Computed Interface Mutations in a Nanobody Against a Bacillales Nucleotidyltransferase Domain

The target is a nucleotidyltransferase domain-containing protein from Bacillales; the sequence shown may be one domain of it. Enzymes of this broad family transfer nucleotides onto other molecules.

Target sequence: MQLDEKIKNQIIKIAQNYEGVEKVILFGSRARGDALERSDIDLAIEAEKIVESDWLDLYFQLQEELDTLLSIDVVWLTEASDELKTNIKREGCVLYDNAKTETKHEQS

The binder is a nanobody, a single antibody domain that binds mainly through three loops, CDR1 to CDR3.

Starting design: EVQLVESGGGLVQAGESLRLSCAASGSTSRVNVLGWYRQPPGKQREGVAAITRRDQGLYAESVKGRFAISKANAKNTVYLQMNSLRPEDTAVYYCKVKIRGIFYWGQGTQVTVSS

Predicted complex (target, then binder):
Amino acid sequence: MQLDEKIKNQIIKIAQNYEGVEKVILFGSRARGDALERSDIDLAIEAEKIVESDWLDLYFQLQEELDTLLSIDVVWLTEASDELKTNIKREGCVLYDNAKTETKHEQS
Amino acid sequence: EVQLVESGGGLVQAGESLRLSCAASGSTSRVNVLGWYRQPPGKQREGVAAITRRDQGLYAESVKGRFAISKANAKNTVYLQMNSLRPEDTAVYYCKVKIRGIFYWGQGTQVTVSS
Repeated sequence: MQLDEKIKNQIIKIAQNYEGVEKVILFGSRARGDALERSDIDLAIEAEKIVESDWLDLYFQLQEELDTLLSIDVVWLTEASDELKTNIKREGCVLYDNAKTETKHEQS
Repeated sequence: EVQLVESGGGLVQAGESLRLSCAASGSTSRVNVLGWYRQPPGKQREGVAAITRRDQGLYAESVKGRFAISKANAKNTVYLQMNSLRPEDTAVYYCKVKIRGIFYWGQGTQVTVSS
């Protein structure tokens, strides 16, 4: 995975604010390890339950709030073609998983 | 200097359509189009629609099914087709782009929908 840790952490912080976001997955050349210096950042968002107003806000935050000059490609996984979904499952790197980043709340 | 020009706004009756365009000029760098925002009278600017690099349209709930975003990359132009307009769609509409990590807003185009 070829992604600056600062940028990865910014993605996670944005995603954490949206309860409907299940996963954020890096895909493309940066996930495969064959990225060039100016290669885009390709993100797939798994967010089946996200409300529509939050989805648009999330998209704009990911475009606007990362500290990078690189272009950011954001894809809603639910709306992606079956071919793209298959490629993301095969080669994607999970950056954020809501189920794994939460403390278990069974007792609270 | 980068210039964004929105056009296509105006005064229309409820149920009618308008097509907005936003053309970027003055840059040799890749223009990364984000989408359309609007500011209704007396309210904060709000997101309306975005278009992804893969040409997926994203929409606010209030406009989904009525508005369609598209782009013409060769012309550095983004479009917003607005159908079945309602009085609550009255706002100044802005496009927003990113060029070399810097965000630019257009000047805005007024859309007024009378009942």

Numbering is sequential along each chain, not an antibody scheme.

The site on the target combines a helical face with an acidic, partly greasy edge. The helix running from Glu52 to Glu64 offers Trp55, Leu56, Tyr59 and Phe60 as hydrophobic surface, with Gln63 and Glu64 at its end. Beside it lie the loop from Thr68 to Ser71, the strand from Ile72 to Val75, and Asp40 in another loop. In the starting design, CDR2 covers much of the helix: Ala50, Thr52 and Leu58 touch target Tyr59, while Arg53 and Arg54 reach the acids Asp40 and Asp73. CDR1 supplies Arg30 and Leu34, and CDR3 supplies Lys96, Lys98 and Phe103 around target Gln63 and Glu64.

Both the structures and the binding outcomes below are computed from modeled complexes of target and binder, not measured. Each mutant is compared with the best design so far, and a mutation is carried forward only when its mutant is the better predicted binder.

1. The R53L mutation is in CDR2, and its mutant is a better predicted binder than the starting design. Arg53 forms a salt bridge with target Asp40 and lies against target Asp73. Leu53 gives up the salt bridge but keeps the contact with Asp73. An uncharged, greasy side chain may suit this spot better because it need not shed as much water as arginine does on binding. R53L is carried forward.

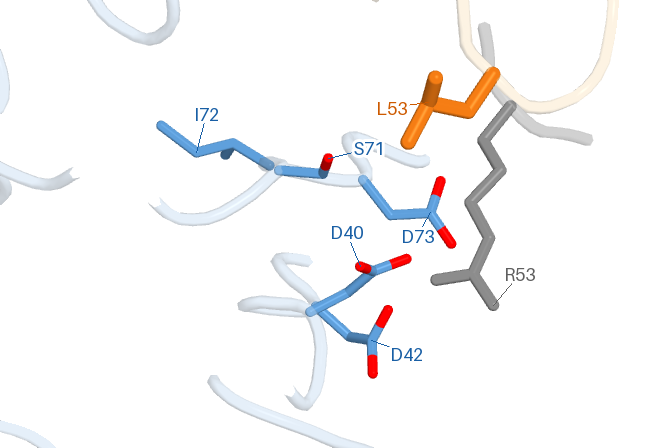
The R53L mutation, with the old side chain in gray, the new one in orange and target residues Asp40, Asp42, Ser71, Ile72 and Asp73 in blue. The close-ups each come from a single predicted structure, whose polar contacts are dashed; the description keeps to bonds found in a majority of the models.

2. With K96R, in CDR3, the mutant is a poorer predicted binder. Both side chains are positively charged, and both form a salt bridge with target Glu64. The recorded difference lies elsewhere: Arg30 of the binder loses its salt bridge with target Asp40 and its hydrogen bond to target Ser71. The larger head group of arginine may fit less well here, though the direct contact does not show it. Lys96 stays.

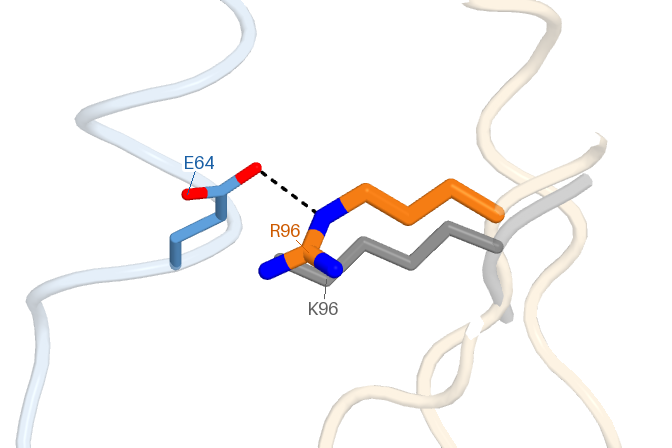
The K96R mutation beside target residue Glu64.

3. L58I, in CDR2, gives a better predicted binder than the best design so far. Leu58 sits against target Trp55, Tyr59 and Trp76; Ile58 keeps the first two and exchanges Trp76 for Leu56. The backbone of the binder's own Tyr59 also gains a hydrogen bond to target Glu52. Both residues are hydrophobic and equal in size, so the branched shape of isoleucine probably matches this part of the helix more closely. L58I joins R53L in the best design so far.

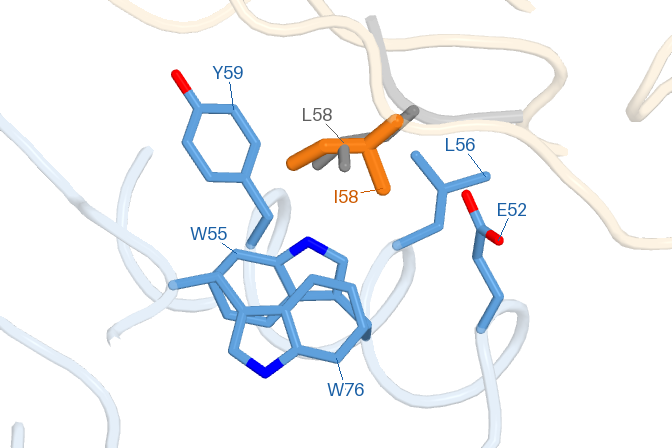
The L58I mutation, with target residues Glu52, Trp55, Leu56, Tyr59 and Trp76.

4. The A50L mutant, altered in CDR2, is a far poorer predicted binder. Ala50 rests on target Tyr59 and Phe60, and Leu50 touches both and Leu56 as well. Around it, though, Leu34 leaves target Gln63, Tyr37 loses its hydrogen bond to target Glu64, and the backbone of binder Tyr59 loses its bond to target Glu52. Binder Glu61 also comes near Glu52, a like charge. The extra bulk of leucine probably pushes neighboring contacts out of place, and small gains by Val33 and Lys98 at Gln63 do not make up for it. Ala50 is retained.

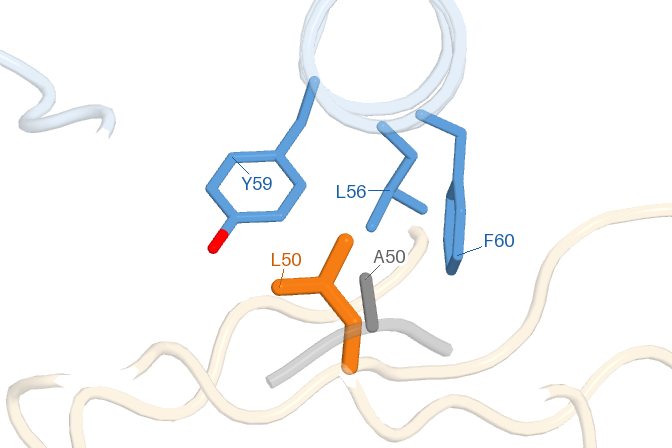
The A50L mutation against target residues Leu56, Tyr59 and Phe60.

5. L34V, a mutation in CDR1, makes a poorer predicted binder. Leu34 lies against target Gln63, whereas the shorter Val34 touches Phe60 instead. Arg54 gains a contact with target Leu84 and Lys98 a hydrogen bond to the backbone of target Leu70, but binder Arg100 moves close to target Arg38, which carries the same charge. Valine is probably too short to hold the contact with Gln63. The best design so far is unchanged.

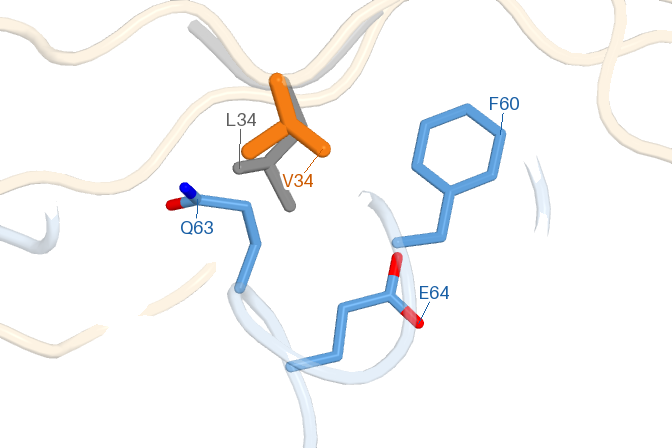
The L34V mutation near target residues Phe60, Gln63 and Glu64.

6. Replacing one aromatic residue of CDR3 with another, the F103W mutant is about as good a predicted binder as the best design so far. Phe103 and Trp103 both lie against target Gln63 and Glu64. With tryptophan in place, Leu34 additionally touches target Tyr59, Phe60 and Glu64, yet this brings no predicted gain. A broad aromatic ring appears to be what the position needs, and either residue supplies one. Phe103 is kept.

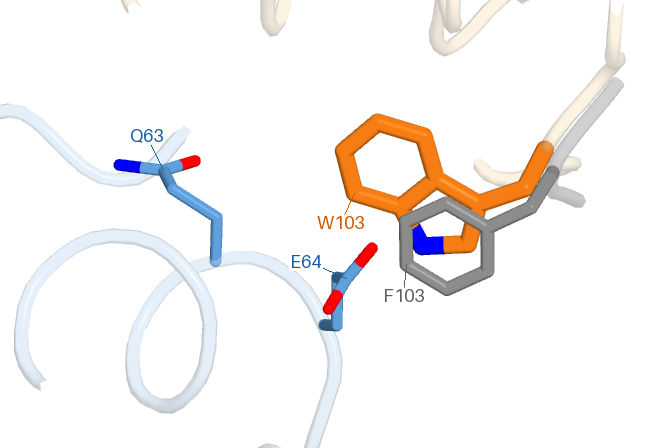
The F103W mutation, shown with target residues Gln63 and Glu64.

7. The Q56N mutant, changed in CDR2, is neither a better nor a poorer predicted binder. Gln56 has only a marginal contact with target Glu79, and Asn56 has the same. The two side chains carry the same polar amide group and differ by one carbon in length, so little is likely to change at so loose a contact. Gln56 remains in the best design so far.

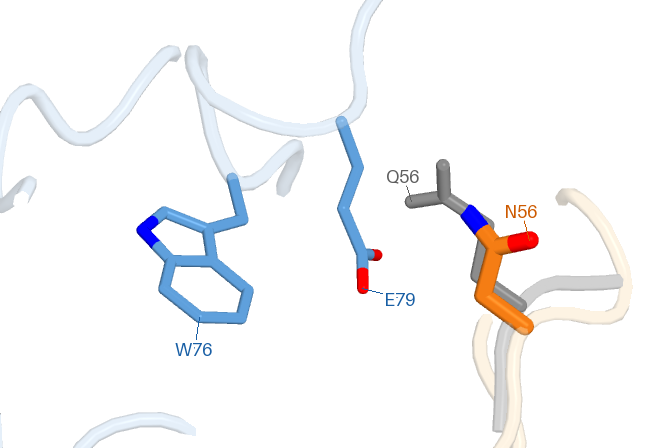
The Q56N mutation with target residues Trp76 and Glu79.

8. R54Y, in CDR2, yields a poorer predicted binder. Arg54 forms a salt bridge with target Asp73 and lies along Asp73 and Val75. Tyr54 keeps Val75 and adds Phe27 and Leu84, but it has no contact with Asp73. Nearby, Gln56 gains packing and a backbone-directed hydrogen bond at target Trp76. The likely reason for the decline is the loss of a positive charge opposite an acid, which the added hydrophobic contact does not repay. Arg54 stays.

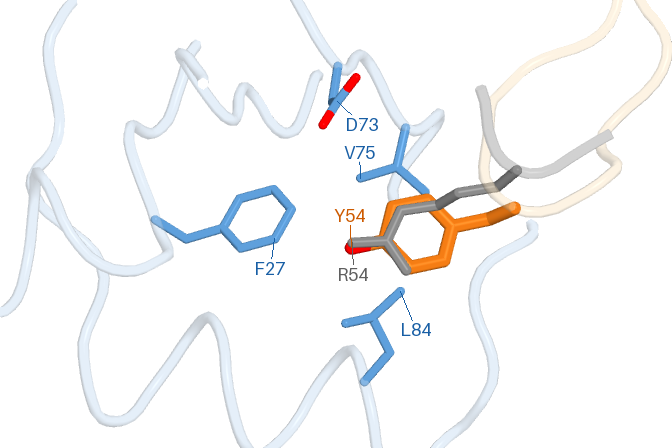
The R54Y mutation with target residues Phe27, Asp73, Val75 and Leu84.

9. With G101E, in CDR3, the mutant is a far poorer predicted binder. Gly101 has no side chain and only grazes target Thr68 and Leu69. Glu101 does press against Leu69, so the mutation adds contact while the prediction falls. There is probably little room here for a side chain, and a charged one gains nothing from a greasy leucine. Gly101 is retained.

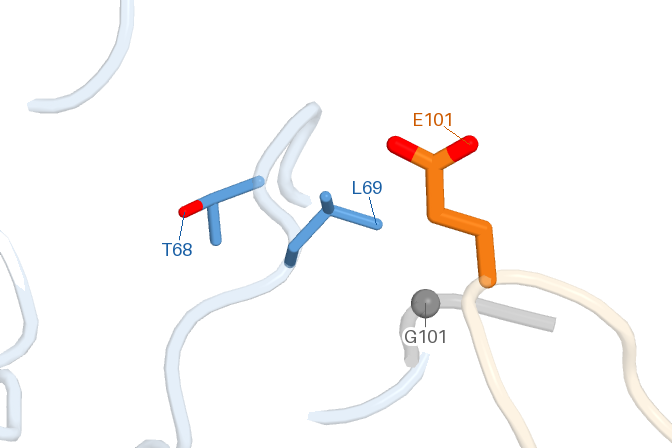
The G101E mutation at target residues Thr68 and Leu69.

10. The G101W mutation puts a large aromatic side chain at the same CDR3 position, and its mutant is also a far poorer predicted binder. Trp101 rests on target Leu69, where Gly101 makes only slight contact. Meanwhile Asn32 in CDR1 loses its hydrogen bond to target Ser71. Since tryptophan is hydrophobic, a mismatch with Leu69 is an unlikely cause; bulk is the more plausible one. The best design so far still has glycine.

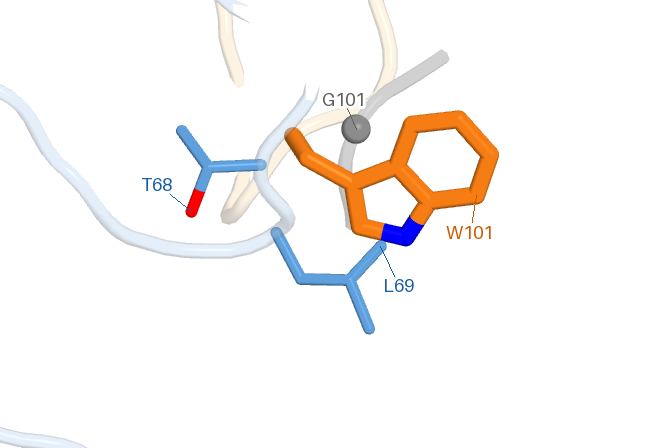
The G101W mutation at target residues Thr68 and Leu69.

11. R54H, back in CDR2, produces a poorer predicted binder than the best design so far. His54 still touches target Val75, and it holds Asp73 through a hydrogen bond in place of arginine's salt bridge. Histidine is shorter and mostly uncharged at neutral pH, so it probably offers Asp73 a weaker partner. Arg54 is kept again.

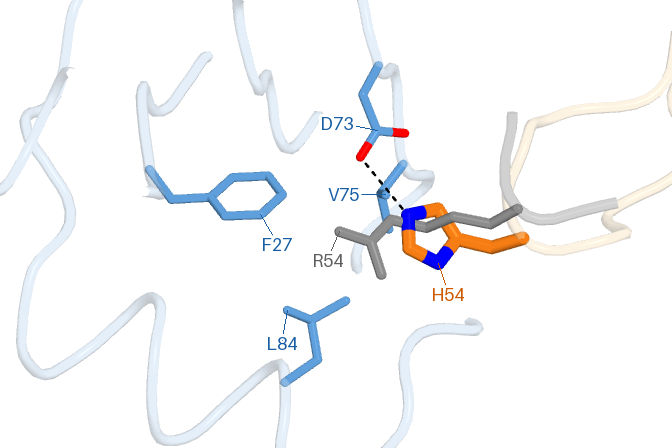
The R54H mutation with target residues Phe27, Asp73, Val75 and Leu84.

12. The N32D mutant, altered in CDR1, is a better predicted binder. Asn32 makes a hydrogen bond to target Ser71, and Asp32 makes one too, with no other recorded change in contacts. The two side chains are nearly the same size, so the difference is charge: a charged group can form a stronger hydrogen bond with a serine hydroxyl, which may be the reason, although the contacts alone do not prove it. N32D is carried forward with R53L and L58I.

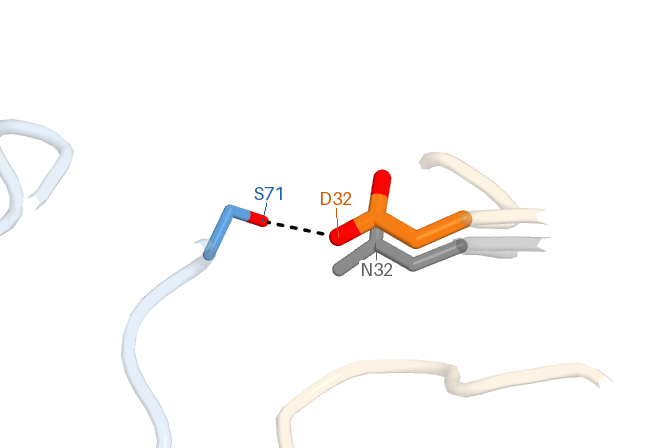
The N32D mutation facing target residue Ser71.

13. L53M, at a CDR2 position already mutated once, leaves the mutant level with the best design so far as a predicted binder. Leu53 and Met53 both lie against target Asp73, and Lys98 gains a hydrogen bond to target Gln63 without a visible benefit. Both side chains are uncharged, hydrophobic and similar in size, which probably explains why they are interchangeable. Leu53 stays.

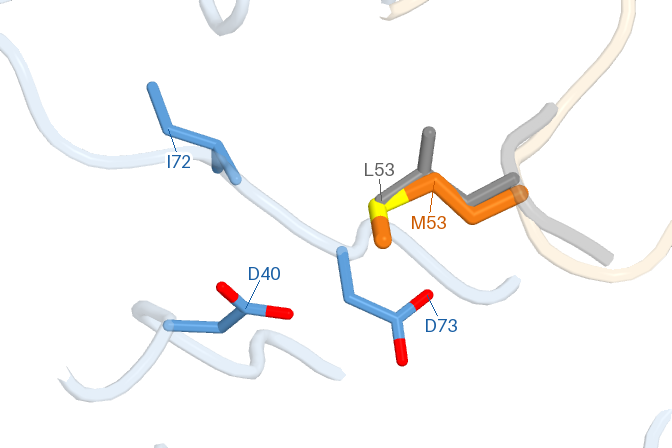
The L53M mutation near target residues Asp40, Ile72 and Asp73.

14. When D32Y is introduced in CDR1, the mutant becomes a poorer predicted binder. Asp32 holds target Ser71 by a hydrogen bond; Tyr32 merely lies against that serine. Arg30 also loses its salt bridge with target Asp40. A small polar residue like serine probably gains more from a compact charged partner than from an aromatic ring, but the loss at Arg30 may contribute. Asp32 is retained.

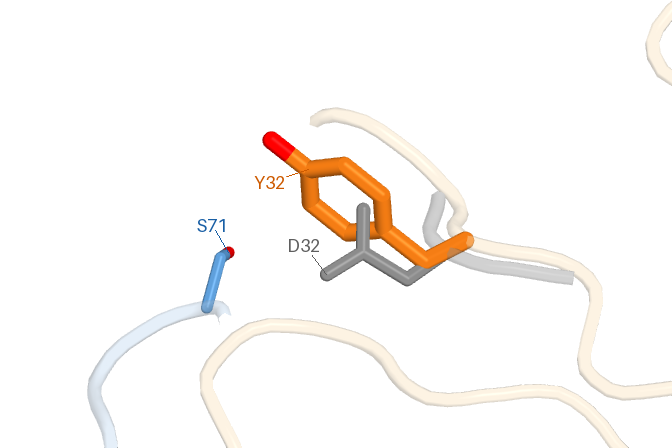
The D32Y mutation facing target residue Ser71.

15. I102V, in CDR3, gives a mutant that matches the best design so far as a predicted binder. Neither Ile102 nor Val102 has a lasting contact with the target. Binder Arg100 does come close to target Arg38, a like charge, with no visible penalty. A change this small, between two hydrophobic residues away from the target, would be expected to matter little. Ile102 is kept.

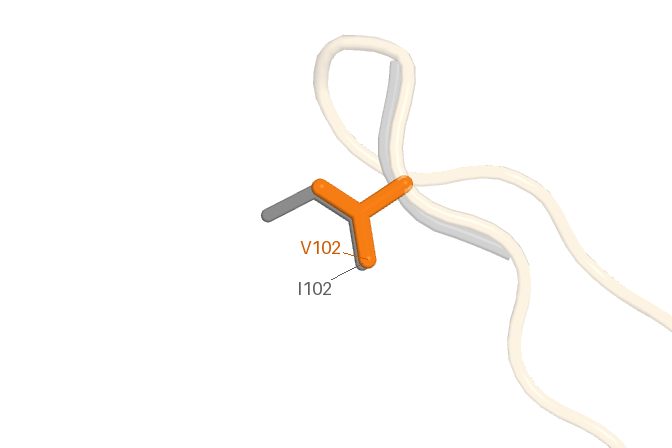
The I102V mutation, with no target residue close enough to be drawn.

16. The K98V mutant, also changed in CDR3, is a far poorer predicted binder. The side chain of Lys98 makes a hydrogen bond to the backbone of target Gln63, and Val98 has no lasting contact with the target. Leu34 leaves Gln63 as well, and the backbone of Ile51 loses its hydrogen bond to target Tyr59. Val33 gains contact with Tyr59 and Gln63. Valine cannot form a side-chain hydrogen bond, which probably accounts for part of the drop. Lys98 stays.

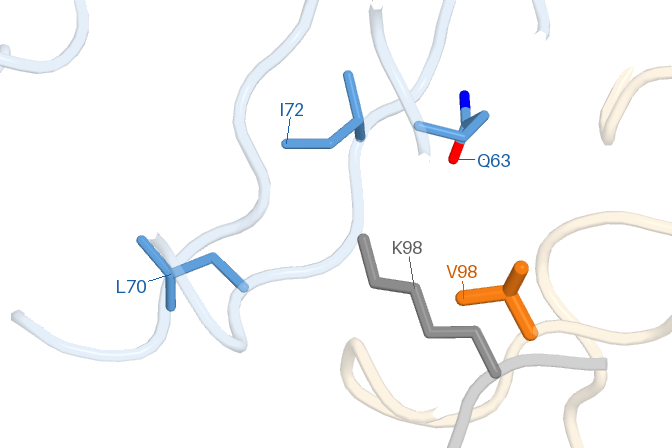
The K98V mutation with target residues Gln63, Leu70 and Ile72.

17. L34A, in CDR1, makes a far poorer predicted binder. Leu34 lies against target Gln63, while Ala34 reaches nothing on the target. The salt bridge between Arg30 and target Asp40 is lost too. Alanine is probably too small to fill the space, in keeping with the milder decline seen for valine, which is intermediate in size. Leu34 remains.

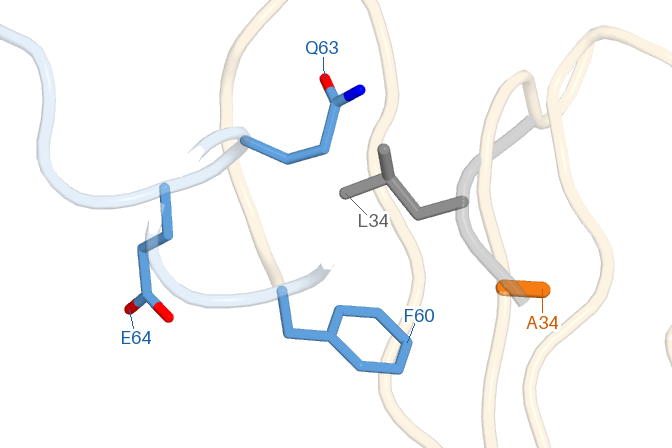
The L34A mutation near target residues Phe60, Gln63 and Glu64.

18. I58L restores the original CDR2 leucine, and the mutant is a poorer predicted binder. Leu58 regains target Trp76 but gives up Leu56, while Trp55 and Tyr59 stay in contact. Phe103 loses its packing on target Gln63, and the backbone of Gly101 gains a hydrogen bond with that of target Leu69. The result agrees with the earlier L58I mutant and again suggests that the branched shape fits better. Ile58 is kept.

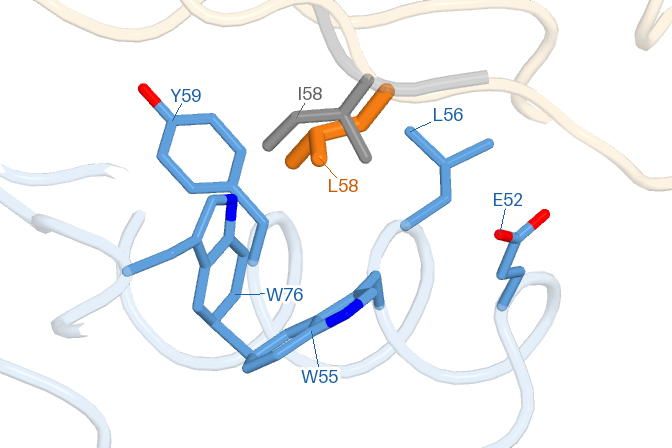
The I58L mutation with target residues Glu52, Trp55, Leu56, Tyr59 and Trp76.

The overall best design carries R53L, L58I and N32D, and it is a far better predicted binder than the starting design.

Final design: EVQLVESGGGLVQAGESLRLSCAASGSTSRVDVLGWYRQPPGKQREGVAAITLRDQGIYAESVKGRFAISKANAKNTVYLQMNSLRPEDTAVYYCKVKIRGIFYWGQGTQVTVSS

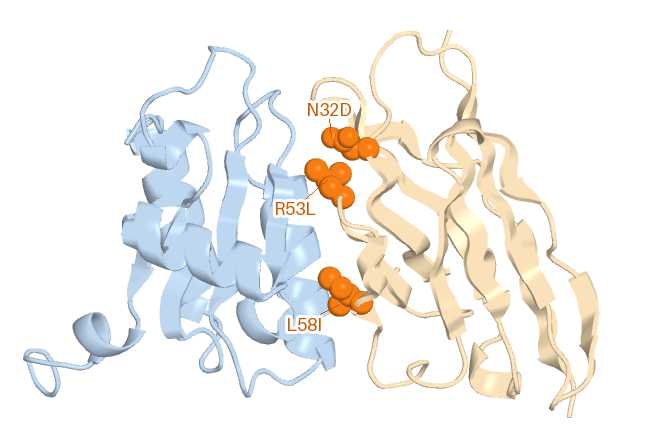
The whole final complex, with the target in pale blue, the binder in pale orange and the side chains that differ from the start as orange spheres.

What this target wants from a binder, as far as the predictions show, is a close hydrophobic fit on the helix, flanked by well-placed charges. On the helix, they favor isoleucine over leucine at position 58, against Trp55, Leu56 and Tyr59, and a small alanine rather than leucine at position 50. Position 34 needs the full length of leucine to reach Gln63, since valine and alanine both do worse. An aromatic residue suits position 103, where phenylalanine and tryptophan perform alike.

Among the polar positions, Arg54 is favored for its salt bridge with Asp73, and neither tyrosine nor histidine replaces it. Lys98 is favored over valine for its hydrogen bond to the backbone of Gln63. Lys96 is favored over arginine opposite Glu64, for reasons the contacts leave unclear. Position 32 prefers aspartate to asparagine or tyrosine beside Ser71. An acid nearby does not always call for a positive charge, however: at position 53, leucine and methionine are both expected to serve better than arginine.

The main thing to avoid is bulk at position 101, where both glutamate and tryptophan are predicted to be very harmful near Leu69. Positions 56 and 102 tolerate the small changes tried. Arg30, Tyr37 and Lys64 also make polar contacts with the target, but they are never mutated here, so their importance remains untested.